The target is the bacterial putative NAD(P)H nitroreductase YfkO.

Target sequence: MLKQANINREDILAAYHFRHATKVYDDTRQISNEDFDFILEAGRLSPSSLGSEPWQFLVVQNPELRQKLLPVAPGAAEKLRTASHFVILLARKNLRYDSEHMLNQMTHVQKMPKDIIDRAVGSFKSFQELNKILDNDRTLFDWASKQTYIALGNMLLRPL

Starting minibinder: RRTDDPDLKPEDYVAYPVAVGYGDDGPSASPANLDAFDLDPEVIEKNVKDPDERKLRLAFAKVMEEIFAAVGEPGVYVYDN

Predicted structure:
């Protein structure tokens, strides 16, 4: 039953074009909660290296806190001032193969059996070592940060 | 997935502020800045060499501390569904 969706390639490409064209927010309108949740869900469903899903979506709609962000979020004060919704996309640092977060992803999110987890931990360790991800705090930061840009990119795709 | 992590700490994260609103052709999201911001003041002090940029990043991290402390209050939540 996975073949019932009719996805038009031209519509997909048109959505990418609209993503590039959107530069101005209409501050007289609020997006619906349904549209906002769609954008967040598009980000949440993004692929990640080792299934790490290093991201969190921190929604900030408290007016006082939104105002405090404006002077300290450089390069986009007018965009932030006119926006309907704020979300802070977070990326967790220090995601070693044996971290609590990585073990939780394997156990509770991916629901790997215990014998599979034991092998995956060893494989993930080798992956991170060979790619120099474990070398220092900066390389761990970069690994998580790169993956979170994938989620950001999916959020930029406009709902039709 | 963990929905009630009481030990959420800014120093464990980098942040990408994202604005969402109505564009000319409908709803859209856009990053406020393409750069990720480390939220750990010790990392910022050590690694950000330009004094004006360092001051700005420290100020941003300070606001993020307030936001993290406000998780669970009206209008501040983690989306995980």
């Amino acid at each position: 039953m996975l073949k019932q969706a009719n996805i038009n390639r031209e519509d997909i490409l048109a959505a990418y074009h609209f993503r590039h064209a959107t530069k101005v927010y209409d501050d007289t309108r609020q997006i619906s909660n349904e549209d906002f949740d769609f954008i967040l869900e598009a980000g949440r469903l993004s692929p990640s290296s080792l299934g790490s899903e290093p991201w969190q979506f921190l929604v900030v709609q408290n007016p006082e806190l939104r105002q405090k962000l404006l002077p300290v979020a450089p390069g986009a004060a007018e965009k932030l001032r006119t926006a309907s919704h704020f979300v802070i996309l977070l990326a967790r640092k220090n995601l070693r193969y044996d971290s609590e977060h990585m073990l939780n992803q394997m156990t509770h999110v991916q629901k790997m059996p215990k014998d599979i987890i034991d092998r995956a931990v060893g494989s993930f360790k080798s992956f991170q070592e060979l790619n120099k991800i474990l070398d220092n705090d900066r390389t761990l930061f970069d690994w998580a940060s790169k993956q979170t840009y994938i989620a950001l990119g999916n959020m930029l795709l406009r709902p039709l | 997935r963990r929905t009630d992590d009481p030990d959420l700490k800014p120093e464990d994260y980098v942040a990408y502020p994202v604005a969402v609103g109505y564009g000319d052709d409908g709803p859209s999201a856009s990053p406020a800045n393409l750069d990720a911001f480390d939220l750990d003041p010790e990392v910022i002090e050590k690694n950000v060499k330009d004094p004006d940029e360092r001051k700005l990043r420290l100020a941003f991290a300070k606001v993020m501390e307030e936001i993290f402390a406000a998780v669970g209050e009206p209008g501040v939540y983690v989306y995980d569904n």

All structures here are predictions, and every change in binding comes from a computational model scoring them, not from measurement.

The first mutant changes Asn81 to Lys at the binder's C-terminus, and predicted affinity holds steady. The asparagine only grazes target Glu41 and Arg44, while the lysine hydrogen-bonds to Arg44 through the backbone. That bond needs no particular side chain, and it brings no net gain. The starting design remains the running best.

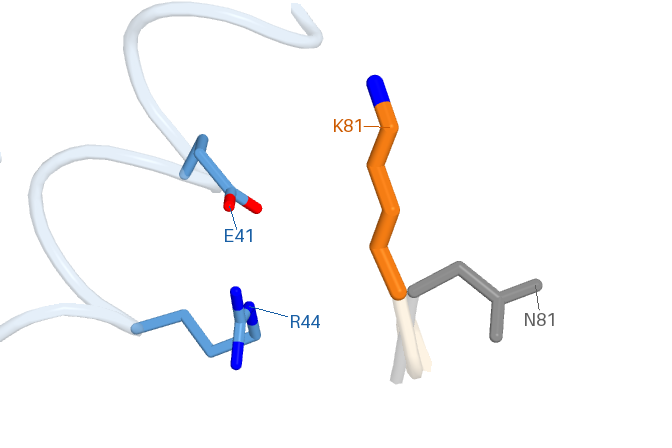
Asn81 to Lys beside target Glu41 and Arg44, with the old side chain in gray, the new one in orange and target residues in blue. Dashes in these pictures mark polar contacts in a single prediction; the discussion ignores those that don't recur across predictions.

Pro17 to Glu, in the binder's first strand, is predicted to bind about as well as the running best. Proline has little contact with target Val87 and Ile88. Glutamate rests against target Phe86, but neighbouring binder Val18 stops packing on Val87. The gain and loss may cancel, and the mutation is not kept.

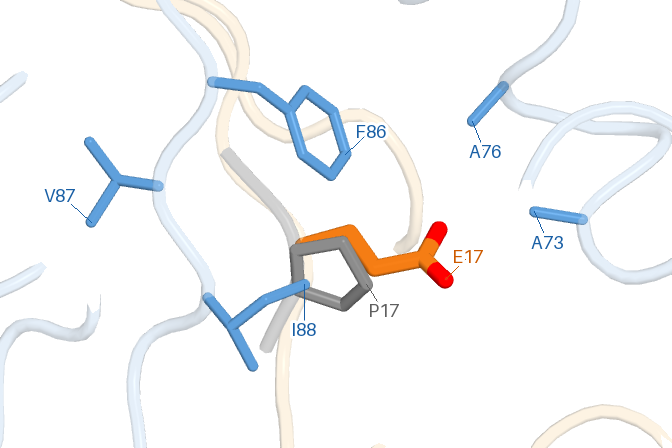
Pro17 to Glu near target Phe86, Val87 and Ile88.

Gly21 to Ala, further along that strand, makes no real difference to the score. The added methyl group meets target Tyr25, which glycine hardly reaches, while binder Ser28 and Ser30 lose backbone hydrogen bonds to the same tyrosine. There seems to be room for a methyl but no reward, so glycine stays.

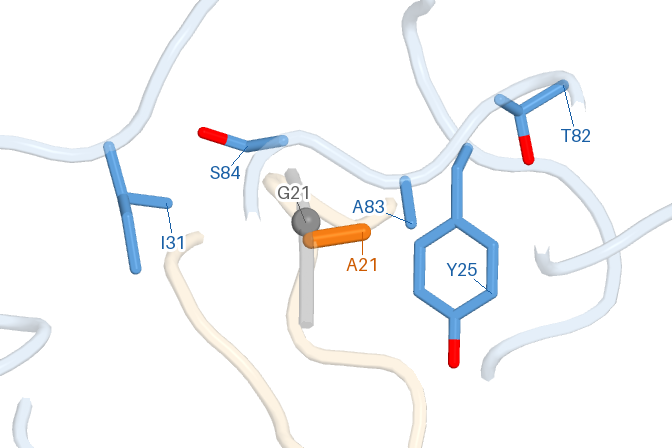
Gly21 to Ala with target Tyr25, Ile31 and Ser84.

With Tyr16 to Trp and Asn33 to Gly together, predicted binding is essentially unchanged. Tryptophan keeps the tyrosine's backbone pairing with target Leu89 and its packing on Leu89, Thr148 and Tyr149. It also reaches target Ala91, and trades hydrogen bonds to Ser145 for one to Tyr149. Glycine gives up a faint loop contact with target Pro74. The site appears to accommodate a larger ring, but neither mutation is carried forward.

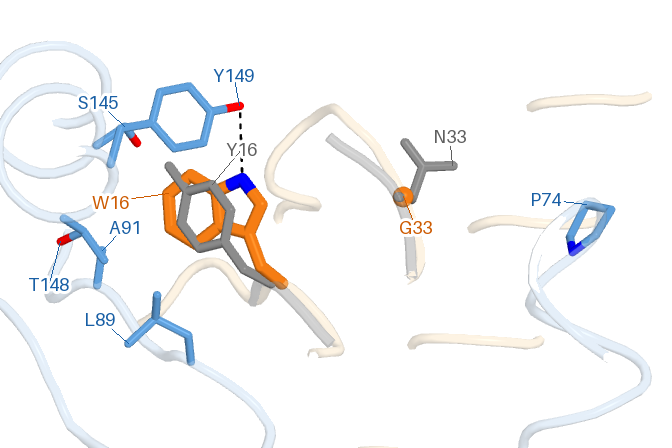
Tyr16 to Trp and Asn33 to Gly among target Pro74, Leu89, Ser145, Thr148 and Tyr149.

The next mutant combines Pro17 to Leu with Pro74 to Ser, and it is predicted to bind better. Leucine packs against target Leu80, a hydrophobic contact the proline lacks. Binder position 74, in a loop, only brushes target Asn62 with either residue. Removing proline may relax the first strand, but glutamate did that without benefit, so leucine's nonpolar bulk or the serine is the likelier cause. Their effects cannot be separated. This double mutant becomes the running best.

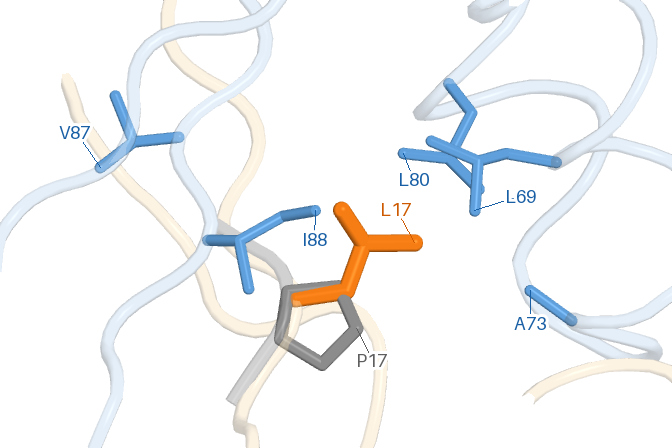
Pro17 to Leu with target Leu69, Ala73, Leu80, Val87 and Ile88.

Asp40 to Ala and Gly75 to Ala, both in binder loops, leave predicted affinity where it is. The aspartate's marginal contact with target Lys93 disappears. Ala75 preserves glycine's backbone hydrogen bonds to target Gln61 and Asn62 and adds packing on Gln61. The main chain probably does the important work at position 75, and the pair is set aside.

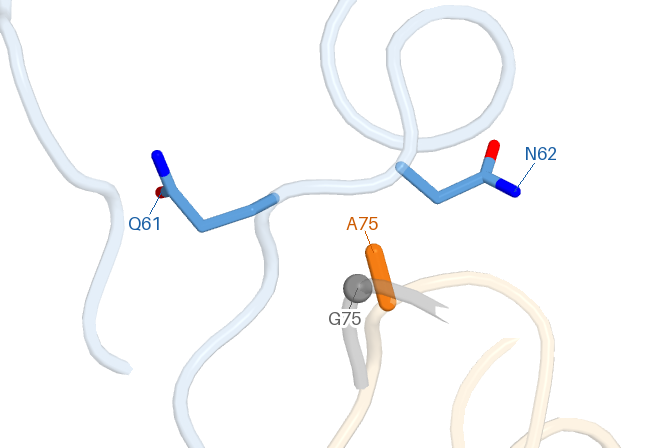
Gly75 to Ala beside target Gln61 and Asn62.

A mutant carrying Leu34 to Ala and Leu56 to Glu ties with the running best by the score. Binder loop position 34 loses its backbone hydrogen bond to target Tyr149. In the binder's second helix, Leu56 packs on target Val72 and Pro74, whereas glutamate scarcely meets Val72. These contacts seem dispensable, perhaps because a charge can turn toward water here. Both leucines are retained.

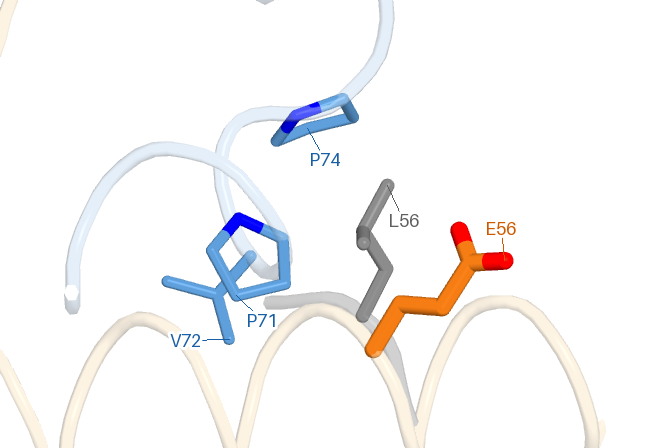
Leu56 to Glu near target Pro71, Val72 and Pro74.

Val20 to Asp is predicted to impair binding. Valine sits in the first strand, against target Ile31 and Phe36. Aspartate maintains the backbone hydrogen bonds to target Ser84 and His85 and touches Phe36 and His85, but loses Ile31. The likely cost is a carboxylate stripped of water in a hydrophobic site, for which intact strand pairing cannot compensate. Valine stays.

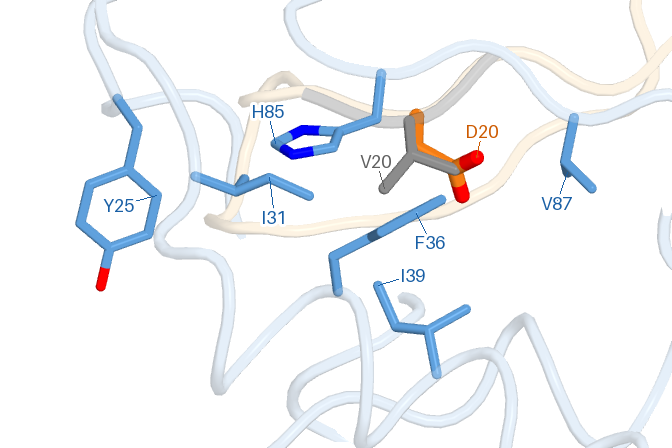
Val20 to Asp among target Ile31, Phe36, Ile39 and His85.

Changing Gly23 to Val, in the loop after the first strand, neither raises nor lowers predicted affinity appreciably. Glycine skims target Thr22 and Tyr25, while valine packs on target Phe18, Lys23 and Tyr25. Nearby, binder Ser28 loses its hydrogen bond to target Thr22. Extra packing at this loop may merely displace other contacts, and the mutation is dropped.

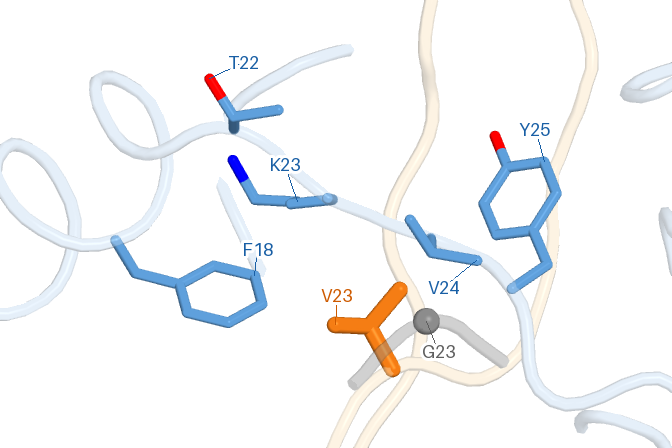
Gly23 to Val with target Phe18, Thr22, Lys23 and Tyr25.

Val18 to Pro with Asp25 to Lys is inferior by the score. Binder Val18 packs on target Val87 and pairs with its backbone, and proline does neither. Loop position 25 has only fleeting contacts, including target Arg158, before and after. Proline has no amide hydrogen to donate, so broken strand pairing is a plausible cause, although a lysine near an arginine could contribute. Neither is kept.

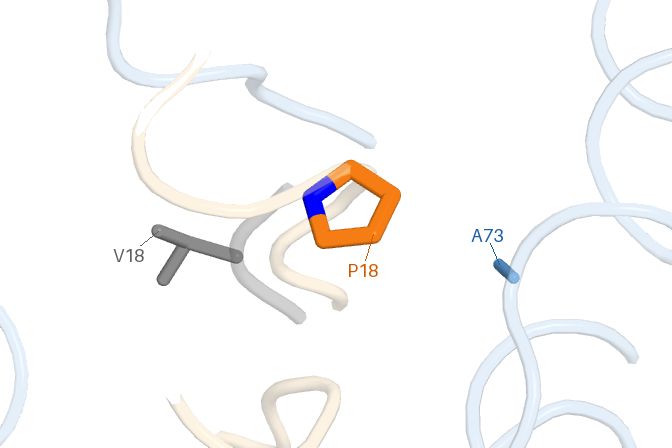
Val18 to Pro near target Ala73, with the old binder laid onto the new pose.

For Gly26 to Ala, predicted binding stays level. This binder loop glycine lies loosely by target Arg158. Alanine packs on target Phe18, and binder Gly23 and Asp24 pick up hydrogen bonds to target Arg158 and His20. Losses along the binder's strands, including the contact from Leu17 to target Leu80, may offset these gains. The running best is unchanged.

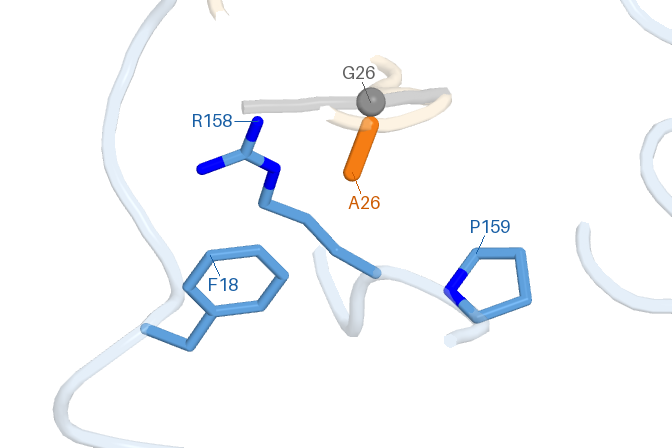
Gly26 to Ala beside target Phe18, Arg158 and Pro159.

Val14 to Ala, early in the first strand, is superior by the score. Valine packs on target Ala91, Lys93 and Phe141. Alanine packs only on Phe141 but preserves the backbone pairing with Ala91. Elsewhere, binder Tyr16 and Ala29 gain packing on target Leu152 and Met155, while a few other contacts fade. The smaller side chain may let the strand settle more comfortably, though the contacts do not establish this. Ala14 joins Leu17 and Ser74 in the running best.

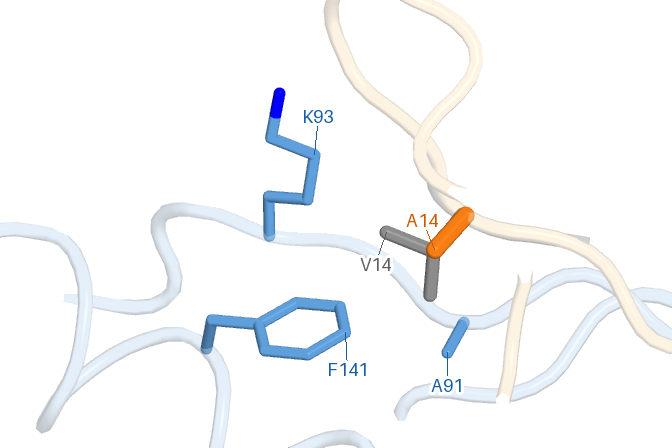
Val14 to Ala with target Ala91, Lys93 and Phe141.

Tyr16 to Val is predicted to bind much like the new running best. Valine gives up packing on target Leu89, Thr148 and Leu152, keeping the Tyr149 contact and the backbone pairing with Leu89. Binder Leu34 and Ala36 gain backbone hydrogen bonds to Tyr149. Since tyrosine, tryptophan and valine all serve, strand pairing probably matters more here than side-chain size. Tyrosine is retained.

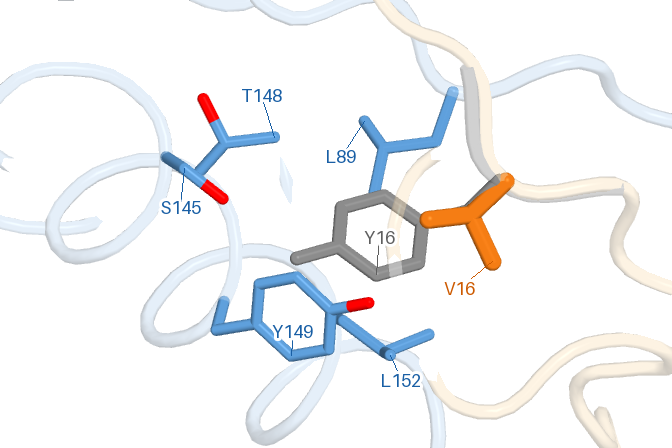
Tyr16 to Val among target Leu89, Thr148, Tyr149 and Leu152.

When Asp38 to Trp is combined with Asp40 to Pro, predicted affinity decreases sharply. Binder Asp38 packs against target Lys93 and forms a salt bridge with it, while tryptophan makes only glancing contact. Pro40 has no stable partner on the target. Asp40 was replaced earlier without evident harm, which points toward the lost salt bridge, but proline could also distort this loop. Both aspartates stay.

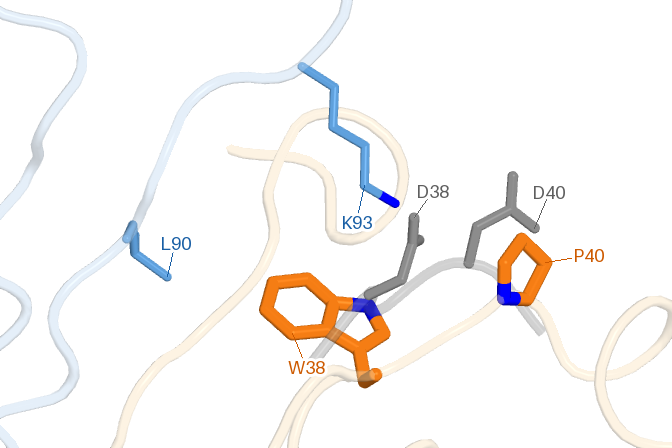
Asp38 to Trp and Asp40 to Pro near target Leu90 and Lys93.

Tyr13 to Trp, at the start of the first strand, has no clear effect on predicted binding. Tyrosine packs on target Leu90 and Arg92 and hydrogen-bonds to Arg92. Tryptophan loses that bond but extends the packing to target Gln56 and Ala91. A broader ring apparently makes up for the missing hydroxyl and no more, so the mutation is not adopted.

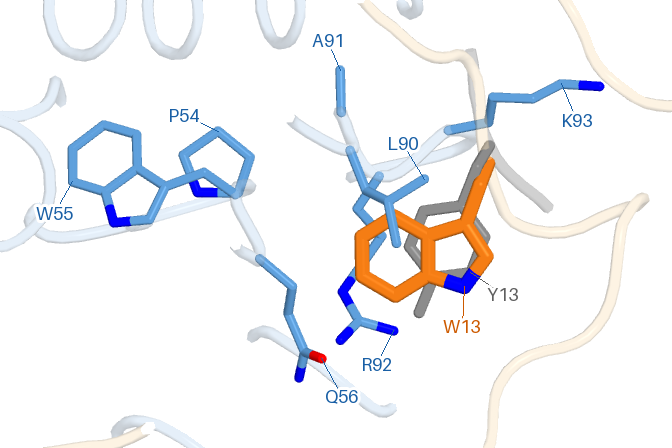
Tyr13 to Trp with target Gln56, Leu90, Ala91 and Arg92.

The Ala15 to Asp mutant is predicted to bind far worse. Both residues make only slight contact with target Ile88, Leu89 and Leu90, so the direct contacts do not explain the drop. Aspartate is a poor strand former, and here it puts a charge beside nonpolar side chains in the paired stretch of the first strand. Either could be costly. Alanine is kept.

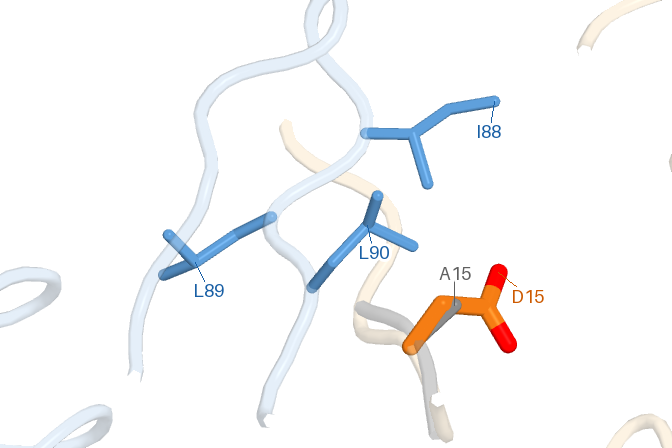
Ala15 to Asp beside target Ile88, Leu89 and Leu90.

Asp25 to Asn together with Ser28 to His scores on a par with the running best. Binder position 25 exchanges its packing and hydrogen bond with target His20 for a backbone bond to Arg158. In the second strand, histidine preserves serine's hydrogen bonds to target Thr22 and Tyr25 and adds packing on both. This region seems to accept several polar arrangements, and neither mutation is carried forward.

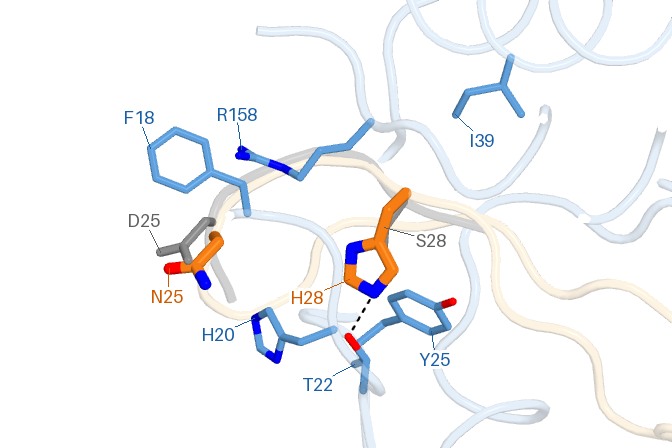
Ser28 to His and Asp25 to Asn with target His20, Thr22, Tyr25 and Arg158.

Leu39 to Phe, in a binder loop, decreases predicted affinity. The ring packs on target Leu90, which leucine barely reaches, but binder Leu17, Asp25 and Glu66 lose contacts with target Leu80, His20 and Lys68. The added bulk may nudge the binder out of its preferred seating, so leucine stays.

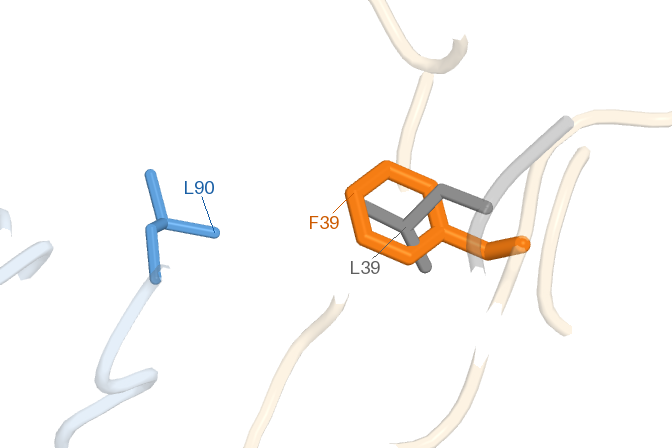
Leu39 to Phe next to target Leu90.

The overall best design carries Val14 to Ala, Pro17 to Leu and Pro74 to Ser. It is predicted to bind far better than the start, and its interface is modelled with confidence.

Final sequence: RRTDDPDLKPEDYAAYLVAVGYGDDGPSASPANLDAFDLDPEVIEKNVKDPDERKLRLAFAKVMEEIFAAVGESGVYVYDN

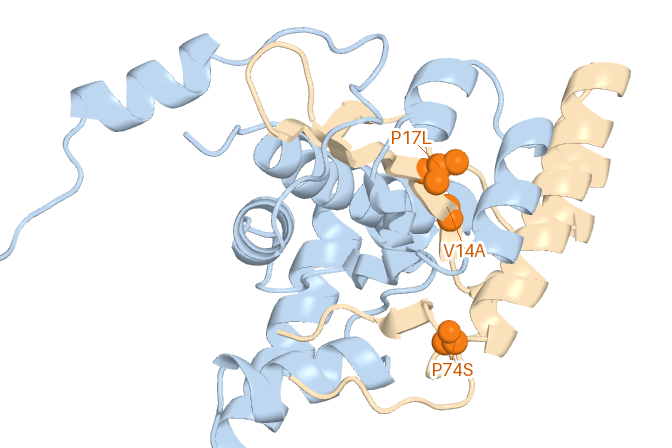
The final complex, with the target in pale blue, the binder in pale orange and the side chains that differ from the start as orange spheres.

The predictions favor a binder whose first strand pairs with the target's backbone, through binder positions 14, 16, 18 and 20 opposite target Ala91, Leu89, Val87 and Ser84/His85. Along that strand they favor small alanines at 14 and 15, a hydrophobic residue at 20 against target Ile31 and Phe36, and leucine at 17, whose gain came together with serine at 74. Position 13 accepts either aromatic tried, and 16 takes hydrophobic side chains of quite different sizes. An acidic residue at binder position 38, facing target Lys93, appears worth keeping.

The modelled interface also rests on positions never mutated. Binder Phe60, Val63, Met64, Ile67 and Phe68 cover a nonpolar patch that includes target Leu58, Leu69, Val72, Ile88 and Leu90, while binder Tyr77 and Tyr79 pair with target Val59 and Phe57.

The predictions disfavor aspartate at binder positions 15 and 20, phenylalanine at 39, and probably proline at 18. Extra contacts around binder positions 21 to 28 or at the C-terminus bring no predicted benefit.